# A nanobody against a post-transcriptional regulator from Bacillales

The target is a post-transcriptional regulator from Bacillales, possibly just one domain of it.

Target sequence: MVTPEEQLEHYIISSKELLTIEDIKELEHFFNHREYEMAFEGLIIELTNIDKYPNNFSFSHWKSLGKHFKLDKETVFDEYIWEKFMKWGKSYL

Starting nanobody, numbered sequentially along the chain: DVQLVESGGGLVQPGGSLRLSCAASESDFNGNAFAWYRQGPGEQRELVAVITKKKKIHYADSVKGRFTISRDNAKNMVYLLMSNLRPEDTAVYYCNRMLFGPWGQGTQVTVSS

Predicted starting complex, target first:
């Protein structure tokens, strides 16, 4: 069974085509230092800003991972990011 | 958009110290984490330090023990105290509320003998 951290790593990789190399380096920095909440929140911030979806995006799986990292309760970068994520994810067909 | 103004850069000798400041509007400051980034000559922009609204702090490995990030929520200010500066710390330093977004002009730090 894939761990939440492995799941997050796959999501960062699947987003490489959409984000700049600088964005990806920053997310990988957080990930490699075990700052998984910062990495996922940062990924969501970047994707919602450009309003694009990575390949094989699954809102239900991404939402579950976000709740695992408690982004619906406490965030680091943007206190409104859960609201933005929910709106962005619901817009995906 | 976020309106952040960086200041406090300059020329300093190796081993010296410098304090950078980041001024934000009240609306951009409240409820947000802030970060300092830097971009050296011919290099990609890299994260230096993060401070959350609850003052949880994270540093890049290259600056741990030398740099201190802090915030003053009453003044809407974020600071970066840089100590024991090295030539490789030479860069334009940026303050940003978000990981992605428009960047300001930054403030130049040059460490040279």
């Amino acid at each position: 069974m894939v761990t939440p951290e492995e799941q997050l790593e796959h999501y960062i990789i699947s987003s490489k085509e959409l984000l700049t190399i600088e964005d990806i380096k920053e997310l990988e920095h957080f990930f490699n230092h075990r700052e998984y909440e910062m990495a996922f929140e940062g990924l969501i911030i970047e994707l919602t800003n450009i309003d694009k979806y990575p390949n094989n995006f699954s809102f239900s799986h991404w939402k579950s991972l976000g709740k695992h990292f408690k982004l619906d309760k406490e965030t680091v970068f943007d206190e409104y990011i859960w609201e933005k994520f929910m709106k962005w994810g619901k817009s995906y067909l | 958009d976020v309106q952040l103004v960086e200041s406090g850069g300059g020329l300093v000798q190796p081993g010296g110290s410098l304090r950078l400041s980041c001024a934000a509007s009240e609306s951009d400051f409240n409820g947000n984490a802030f970060a300092w980034y830097r971009q050296g000559p011919g290099e990609q922009r890299e994260l230096v330090a993060v401070i959350t609204k609850k003052k949880k702090i994270h540093y890049a490995d290259s600056v741990k023990g030398r740099f201190t990030i802090s915030r003053d929520n009453a003044k809407n200010m974020v600071y970066l105290l840089m100590s024991n500066l090295r030539p490789e710390d030479t860069a334009v330093y940026y303050c940003n509320r978000m990981l992605f977004g428009p960047w300001g002009q930054g403030t130049q730090v040059t460490v040279s003998s």

The structures and binding effects described here are a model's informed guesses, not measurements.

## CDR2 and CDR1 at His33 and Val76 of the target

The first mutant carries H58Y in CDR2, where the binder's His58 hydrogen-bonds to the target's His29 and rests against its His33. Predicted binding is weaker. No reliable bound arrangement emerges, but the longer tyrosine may fit poorly between the two target histidines.

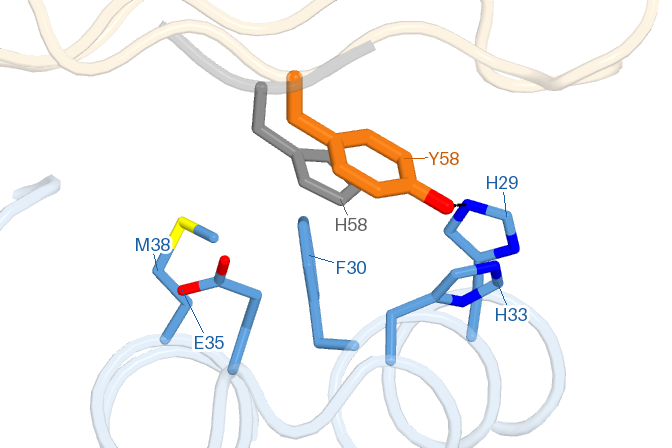
H58Y near the target's His29 and His33, with the old side chain gray, the new one orange and target residues blue. Here and below, any dashes link polar atoms that lie close in one sampled model; some don't hold up in repeat predictions, and the text doesn't count them.

T52I replaces a CDR2 threonine that lies against the target's Val76. The mutation is expected to hurt. The model cannot place this mutant with confidence; although isoleucine is chemically suited to a valine neighbor, its extra bulk may be a problem.

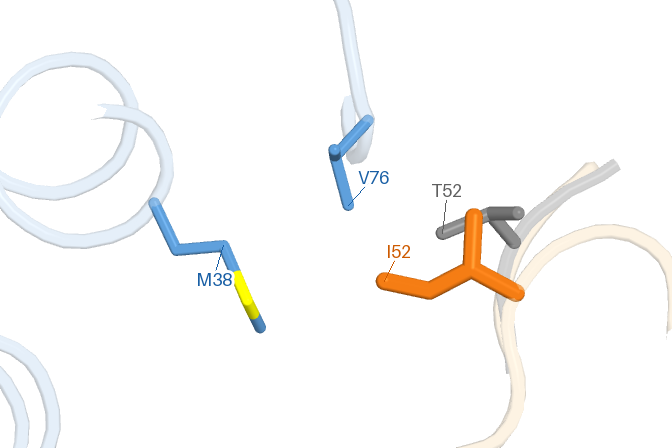
T52I beside the target's Met38 and Val76.

H58M substitutes a flexible thioether for the ring that contacts the target's His29 and His33. It is predicted to be deleterious. The binding geometry is uncertain, though methionine would be a poor replacement for histidine's hydrogen bond.

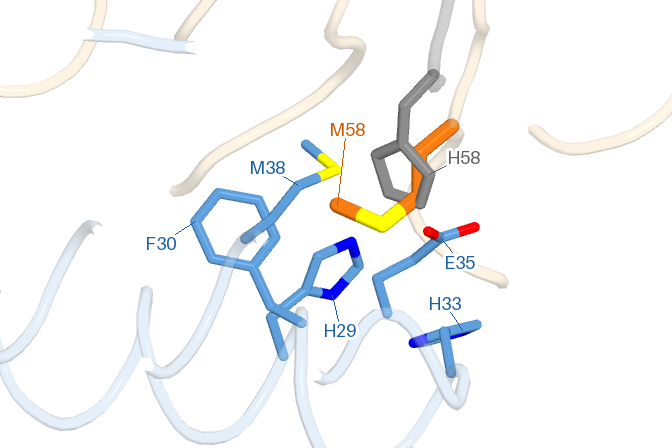
H58M with the target's His29, Phe30 and His33.

In CDR1, A33S alters an alanine that touches the target's Val76 and Phe77 and forms a main-chain hydrogen bond with Val76. This is expected to reduce affinity. No dependable complex is predicted, and a hydroxyl may be unwelcome between two nonpolar side chains.

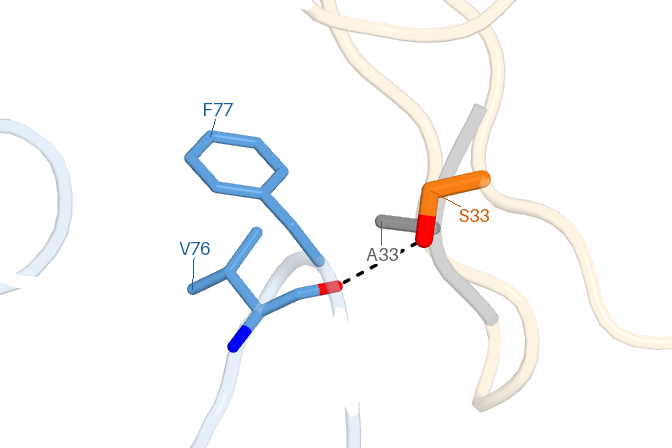
A33S next to the target's Val76 and Phe77.

## CDR3 and the surface around the target's Phe77

L99F enlarges a CDR3 leucine that contacts the target's Glu26, Phe30, Gly42 and Phe77. It is expected to enhance affinity, and the mutant becomes the parent sequence, the basis for further mutations. Phe99 gives up Glu26 but adds Leu27, Ile45 and Glu46, so reaching further across the helical surface may be the gain. The binder's Met98 also meets the target's Phe30, while its Phe100 trades Asn49 for Asp78.

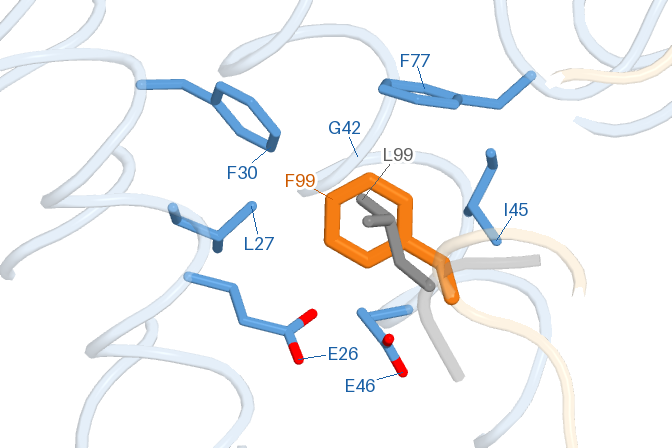
L99F among the target's Leu27, Phe30, Gly42, Ile45, Glu46 and Phe77.

K54R/M98P changes two loops at once. Lys54 in CDR2 has no persistent target contact in this parent, and Met98 in CDR3 touches the target's Phe30 and Phe77. Predicted binding is stronger, and both mutations are retained. Arg54 makes no lasting contact at this stage, and Pro98 keeps only Phe77. Proline might stiffen the loop, but the contacts do not explain the gain, and neither mutation can be credited alone.

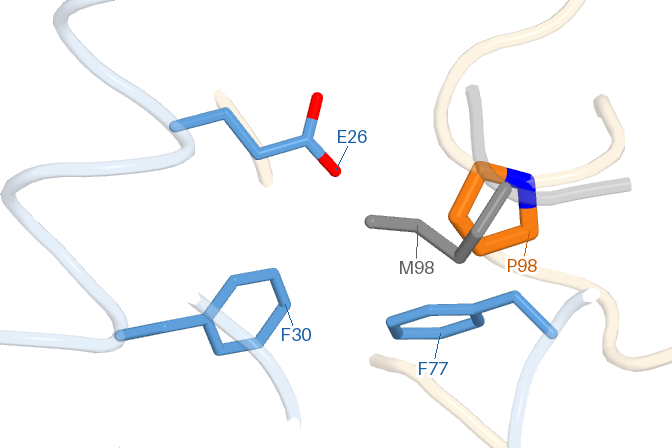
M98P near the target's Glu26, Phe30 and Phe77.

P98R puts a long, positive side chain in place of the proline resting on the target's Phe77. It is predicted to be highly damaging. The model finds no convincing way to dock the mutant; a charge beside the aromatic ring and a looser backbone are both possible causes.

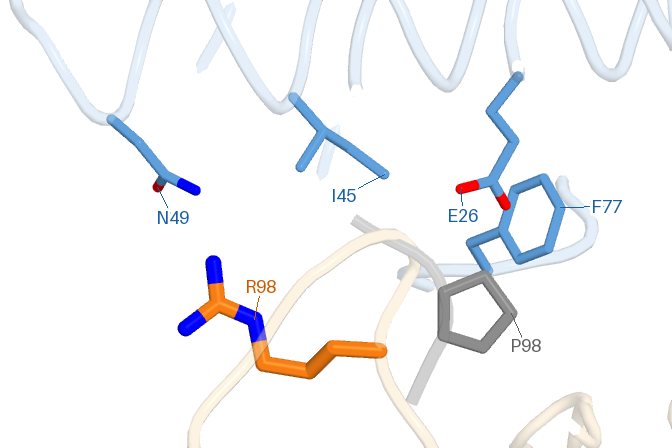
P98R with the target's Glu26, Ile45, Asn49 and Phe77.

P98E brings a negative charge to the same contact with the target's Phe77. Predicted binding is much weaker, again without a trustworthy structure. Since both charges fare badly, the site probably prefers a nonpolar residue, proline's rigidity, or both.

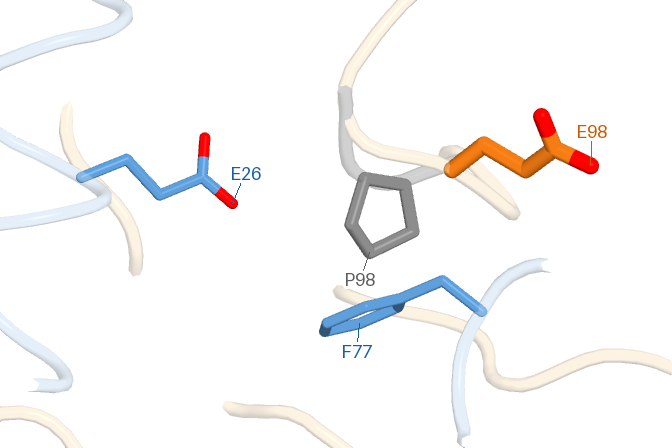
P98E near the target's Glu26 and Phe77.

## CDR2 and CDR1 along the target loop from Thr75 to Tyr80

T52F introduces an aromatic ring where the binder's threonine touches the target's Val76. The change is expected to reduce affinity. Phe52 reaches Met38, Val76 and Phe77, but the binder's Ala33 loses its packing against Phe77. The larger residue seems to gain contacts at a neighbor's expense.

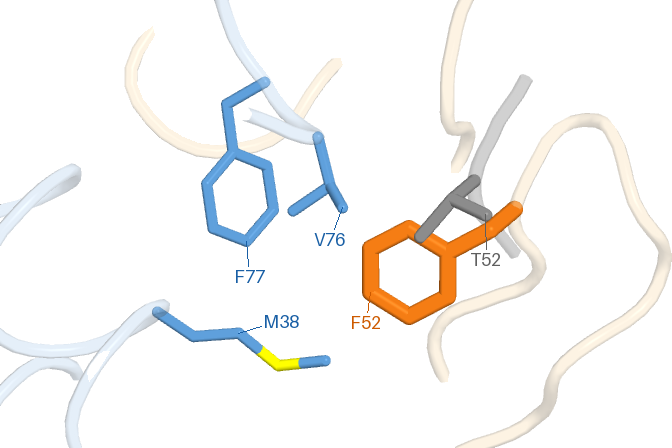
T52F against the target's Met38, Val76 and Phe77.

K53L replaces a CDR2 lysine that has no stable contact with the target. It is predicted to be beneficial and joins the parent sequence. Leu53 lies along the target's Val76, Phe77, Asp78 and Glu79, with a main-chain hydrogen bond to Val76. Further main-chain bonds link the binder's Gly31 to Glu79 and its Ala33 to Phe77, and framework Arg45 gains a salt bridge with the target's Glu22. Leucine probably helps the loops settle close enough to pair their backbones.

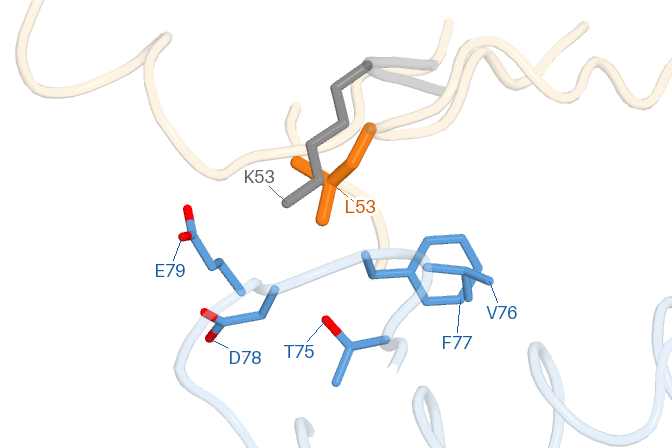
K53L along the target's Thr75 to Glu79.

A33W places the largest side chain where the binder's alanine now meets the target's Phe77 through both packing and a main-chain hydrogen bond. It is expected to hurt severely. No credible complex results, plausibly because an indole cannot fit where two backbones approach so closely.

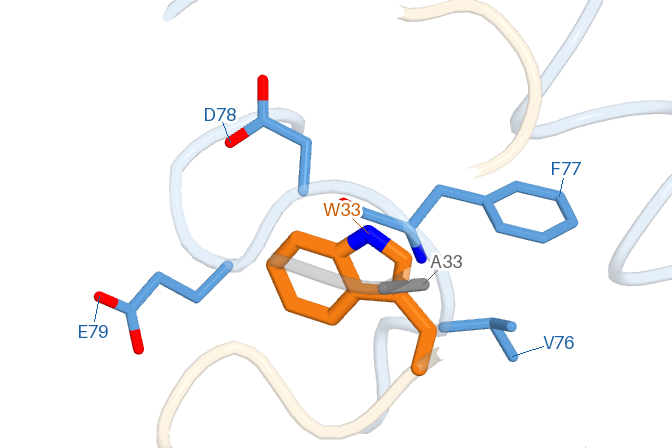
A33W beside the target's Val76 to Glu79.

A33M offers a slimmer, more flexible side chain at the same contact with the target's Phe77. Affinity is expected to fall sharply. Met33 touches Val76 and Phe77, yet the main-chain bonds from binder positions 31, 33 and 53 all disappear, as does the packing of the binder's Lys56 on the target's Met38. Methionine appears to wedge the loops apart.

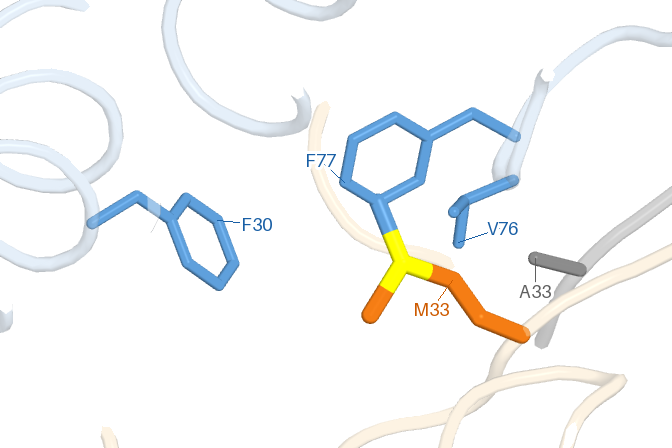
A33M with the target's Phe30, Val76 and Phe77.

N32Y changes a CDR1 asparagine that only grazes the target's Phe77. Predicted binding is much stronger, and this mutant becomes the parent sequence. Tyr32 lies against the target's Asp78 and Tyr80, while the binder's Asp28 now touches and hydrogen-bonds to Tyr80. Extending the interface with a broad ring apparently outweighs bringing Asp28 near the like charge of the target's Glu79.

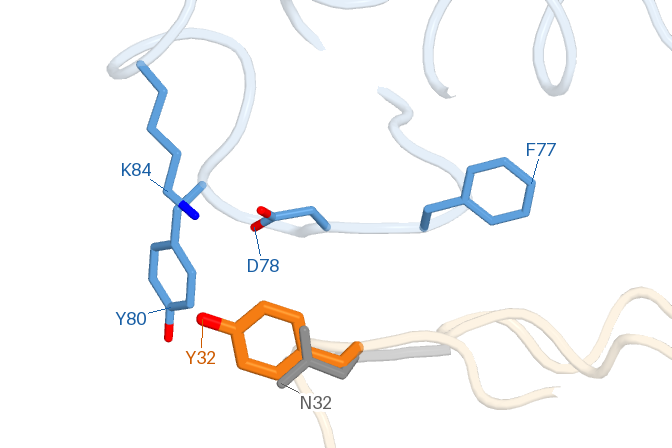
N32Y among the target's Phe77, Asp78, Tyr80 and Lys84.

A33S is tried in this new parent, where the binder's alanine still packs against and pairs backbones with the target's Phe77. It is predicted to be strongly deleterious. Ser33 scarcely reaches Phe77, the main-chain bond is gone, and the binder's Asp28 leaves the target's Tyr80. Taken together, the substitutions suggest that position 33 must be both small and nonpolar.

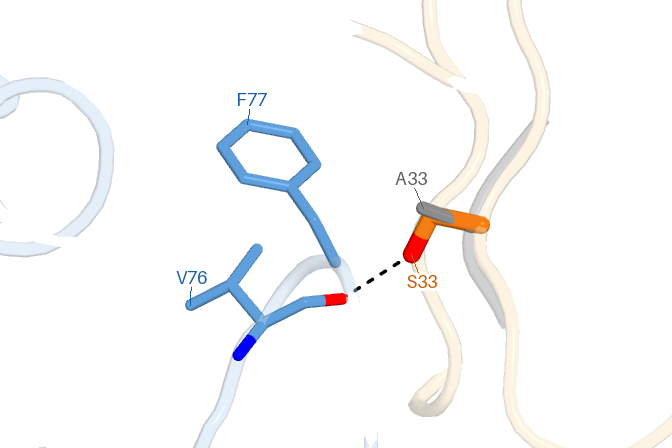
A33S facing the target's Val76 and Phe77.

T52K lengthens and charges the binder residue that touches the target's Val76. The expected loss of affinity is large. Lys52 contacts Thr75 and Val76 and hydrogen-bonds to the Thr75 backbone, and the binder's Phe100 picks up Ile45. However, Leu53 loses the target's Phe77, and Lys56 loses both Met38 and its salt bridge to Glu35. All three replacements are larger than threonine, which points to limited room.

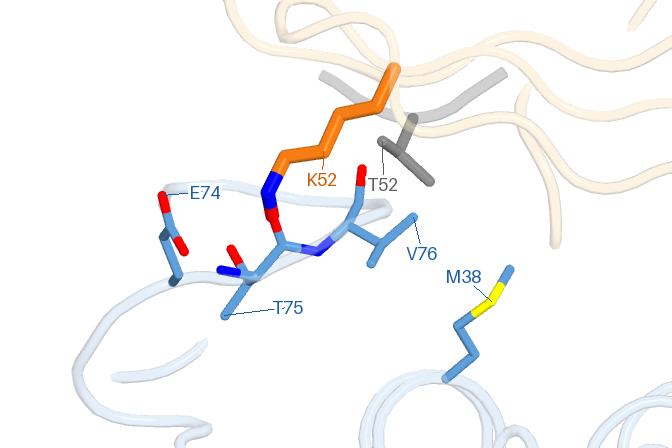
T52K near the target's Met38, Glu74, Thr75 and Val76.

## The target's helical face

F99N removes the CDR3 ring that now spans the target's Glu26, Leu27, Phe30, Gly42, Ile45, Glu46 and Phe77. The mutation is predicted to be neutral, and the parent sequence keeps phenylalanine. Asn99 retains Gly42, Ile45 and Glu46 and hydrogen-bonds to Glu46, while the binder's Arg97 gains a salt bridge with the target's Asp78. These polar interactions may offset the lost packing. Both asparagine and phenylalanine reach Ile45 and Glu46, which leucine did not.

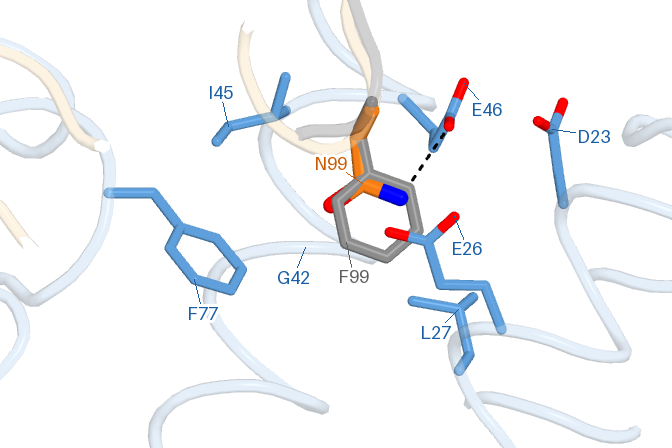
F99N with the target's Glu26, Leu27, Gly42, Ile45, Glu46 and Phe77.

H58Y is revisited, with the binder's His58 now hydrogen-bonded to the target's His29 and nestled against His29, Phe30, His33 and Met38. It is expected to hurt. Tyr58 keeps its bond and packing with His29 but loses the other three residues. The binder's Val50 also parts from Phe30, and its Asp61 no longer bonds to His33. Histidine's compact polar ring seems to fit this niche better than tyrosine or methionine.

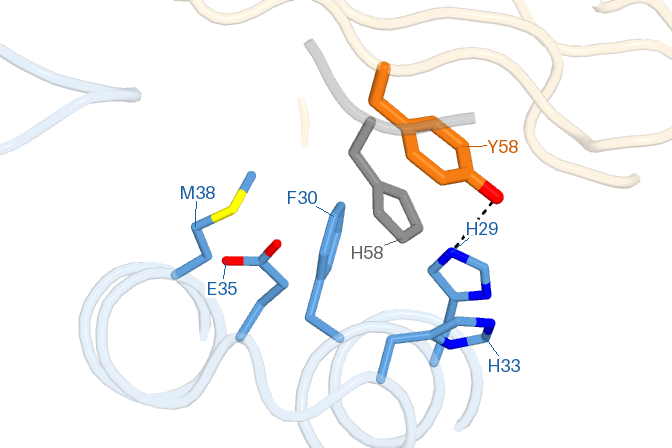
H58Y amid the target's His29, Phe30, His33, Glu35 and Met38.

## CDR1 near the target's Glu79 and Tyr80

N30S shortens a CDR1 residue with no consistent target contact. It is predicted to be advantageous and is carried forward. Ser30 makes no steady contact either, so the interface does not explain the result; an effect on loop shape is possible.

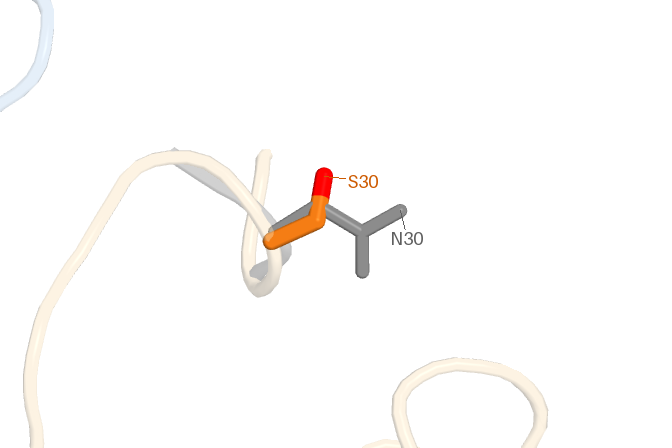
N30S, with no target residue close enough to be drawn.

G31R adds a side chain to the binder glycine whose main chain hydrogen-bonds to the target's Glu79. Predicted binding is essentially unchanged, and glycine stays. Arg31 preserves that bond and lies against Glu79 and Tyr80, and the binder's His58 gains Glu35. Its Asp28 and Tyr32, however, both lose Tyr80, so the gains and losses probably cancel.

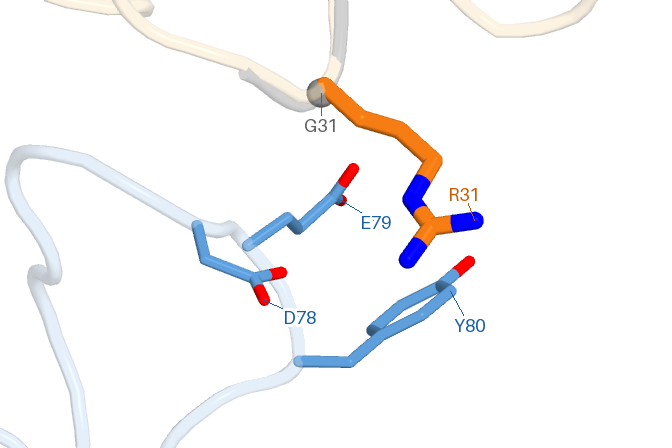
G31R beside the target's Asp78, Glu79 and Tyr80.

## The complex as a whole

The best design carries N30S/N32Y/K53L/K54R/M98P/L99F. Its predicted binding is much stronger than that of the starting nanobody, and its interface is modelled with confidence.

Final sequence: DVQLVESGGGLVQPGGSLRLSCAASESDFSGYAFAWYRQGPGEQRELVAVITLRKKIHYADSVKGRFTISRDNAKNMVYLLMSNLRPEDTAVYYCNRPFFGPWGQGTQVTVSS

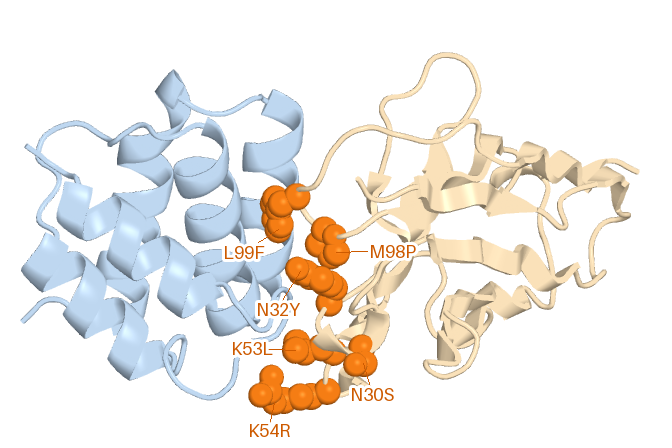
The final complex, with the target pale blue, the binder pale orange and side chains that differ from the start as orange spheres.

The predictions favor a binder that follows the target loop from Val76 to Tyr80 closely. Binder positions 53, 33 and 31 pair backbones with Val76, Phe77 and Glu79. Leucine suits position 53, alanine suits 33 and compact threonine suits 52, while tyrosine at 32 extends the contact to Tyr80. Position 31 accepts glycine or arginine.

On the helical face, the model prefers histidine at binder position 58 and a residue at 99 that reaches the target's Ile45 and Glu46, whether phenylalanine or asparagine. Pro98 rests on the target's Phe77, and Leu47 and Val50 cover its Phe30. The binder's Arg45 and Lys56 form salt bridges with Glu22 and Glu35, and its Tyr37 and Asp61 hydrogen-bond to Glu26 and His33.

The predictions argue against added bulk at binder positions 33 and 52, a hydroxyl at 33, either charge at 98, and tyrosine or methionine at 58. New side-chain contacts tend to bring no predicted benefit when they displace those of neighboring residues.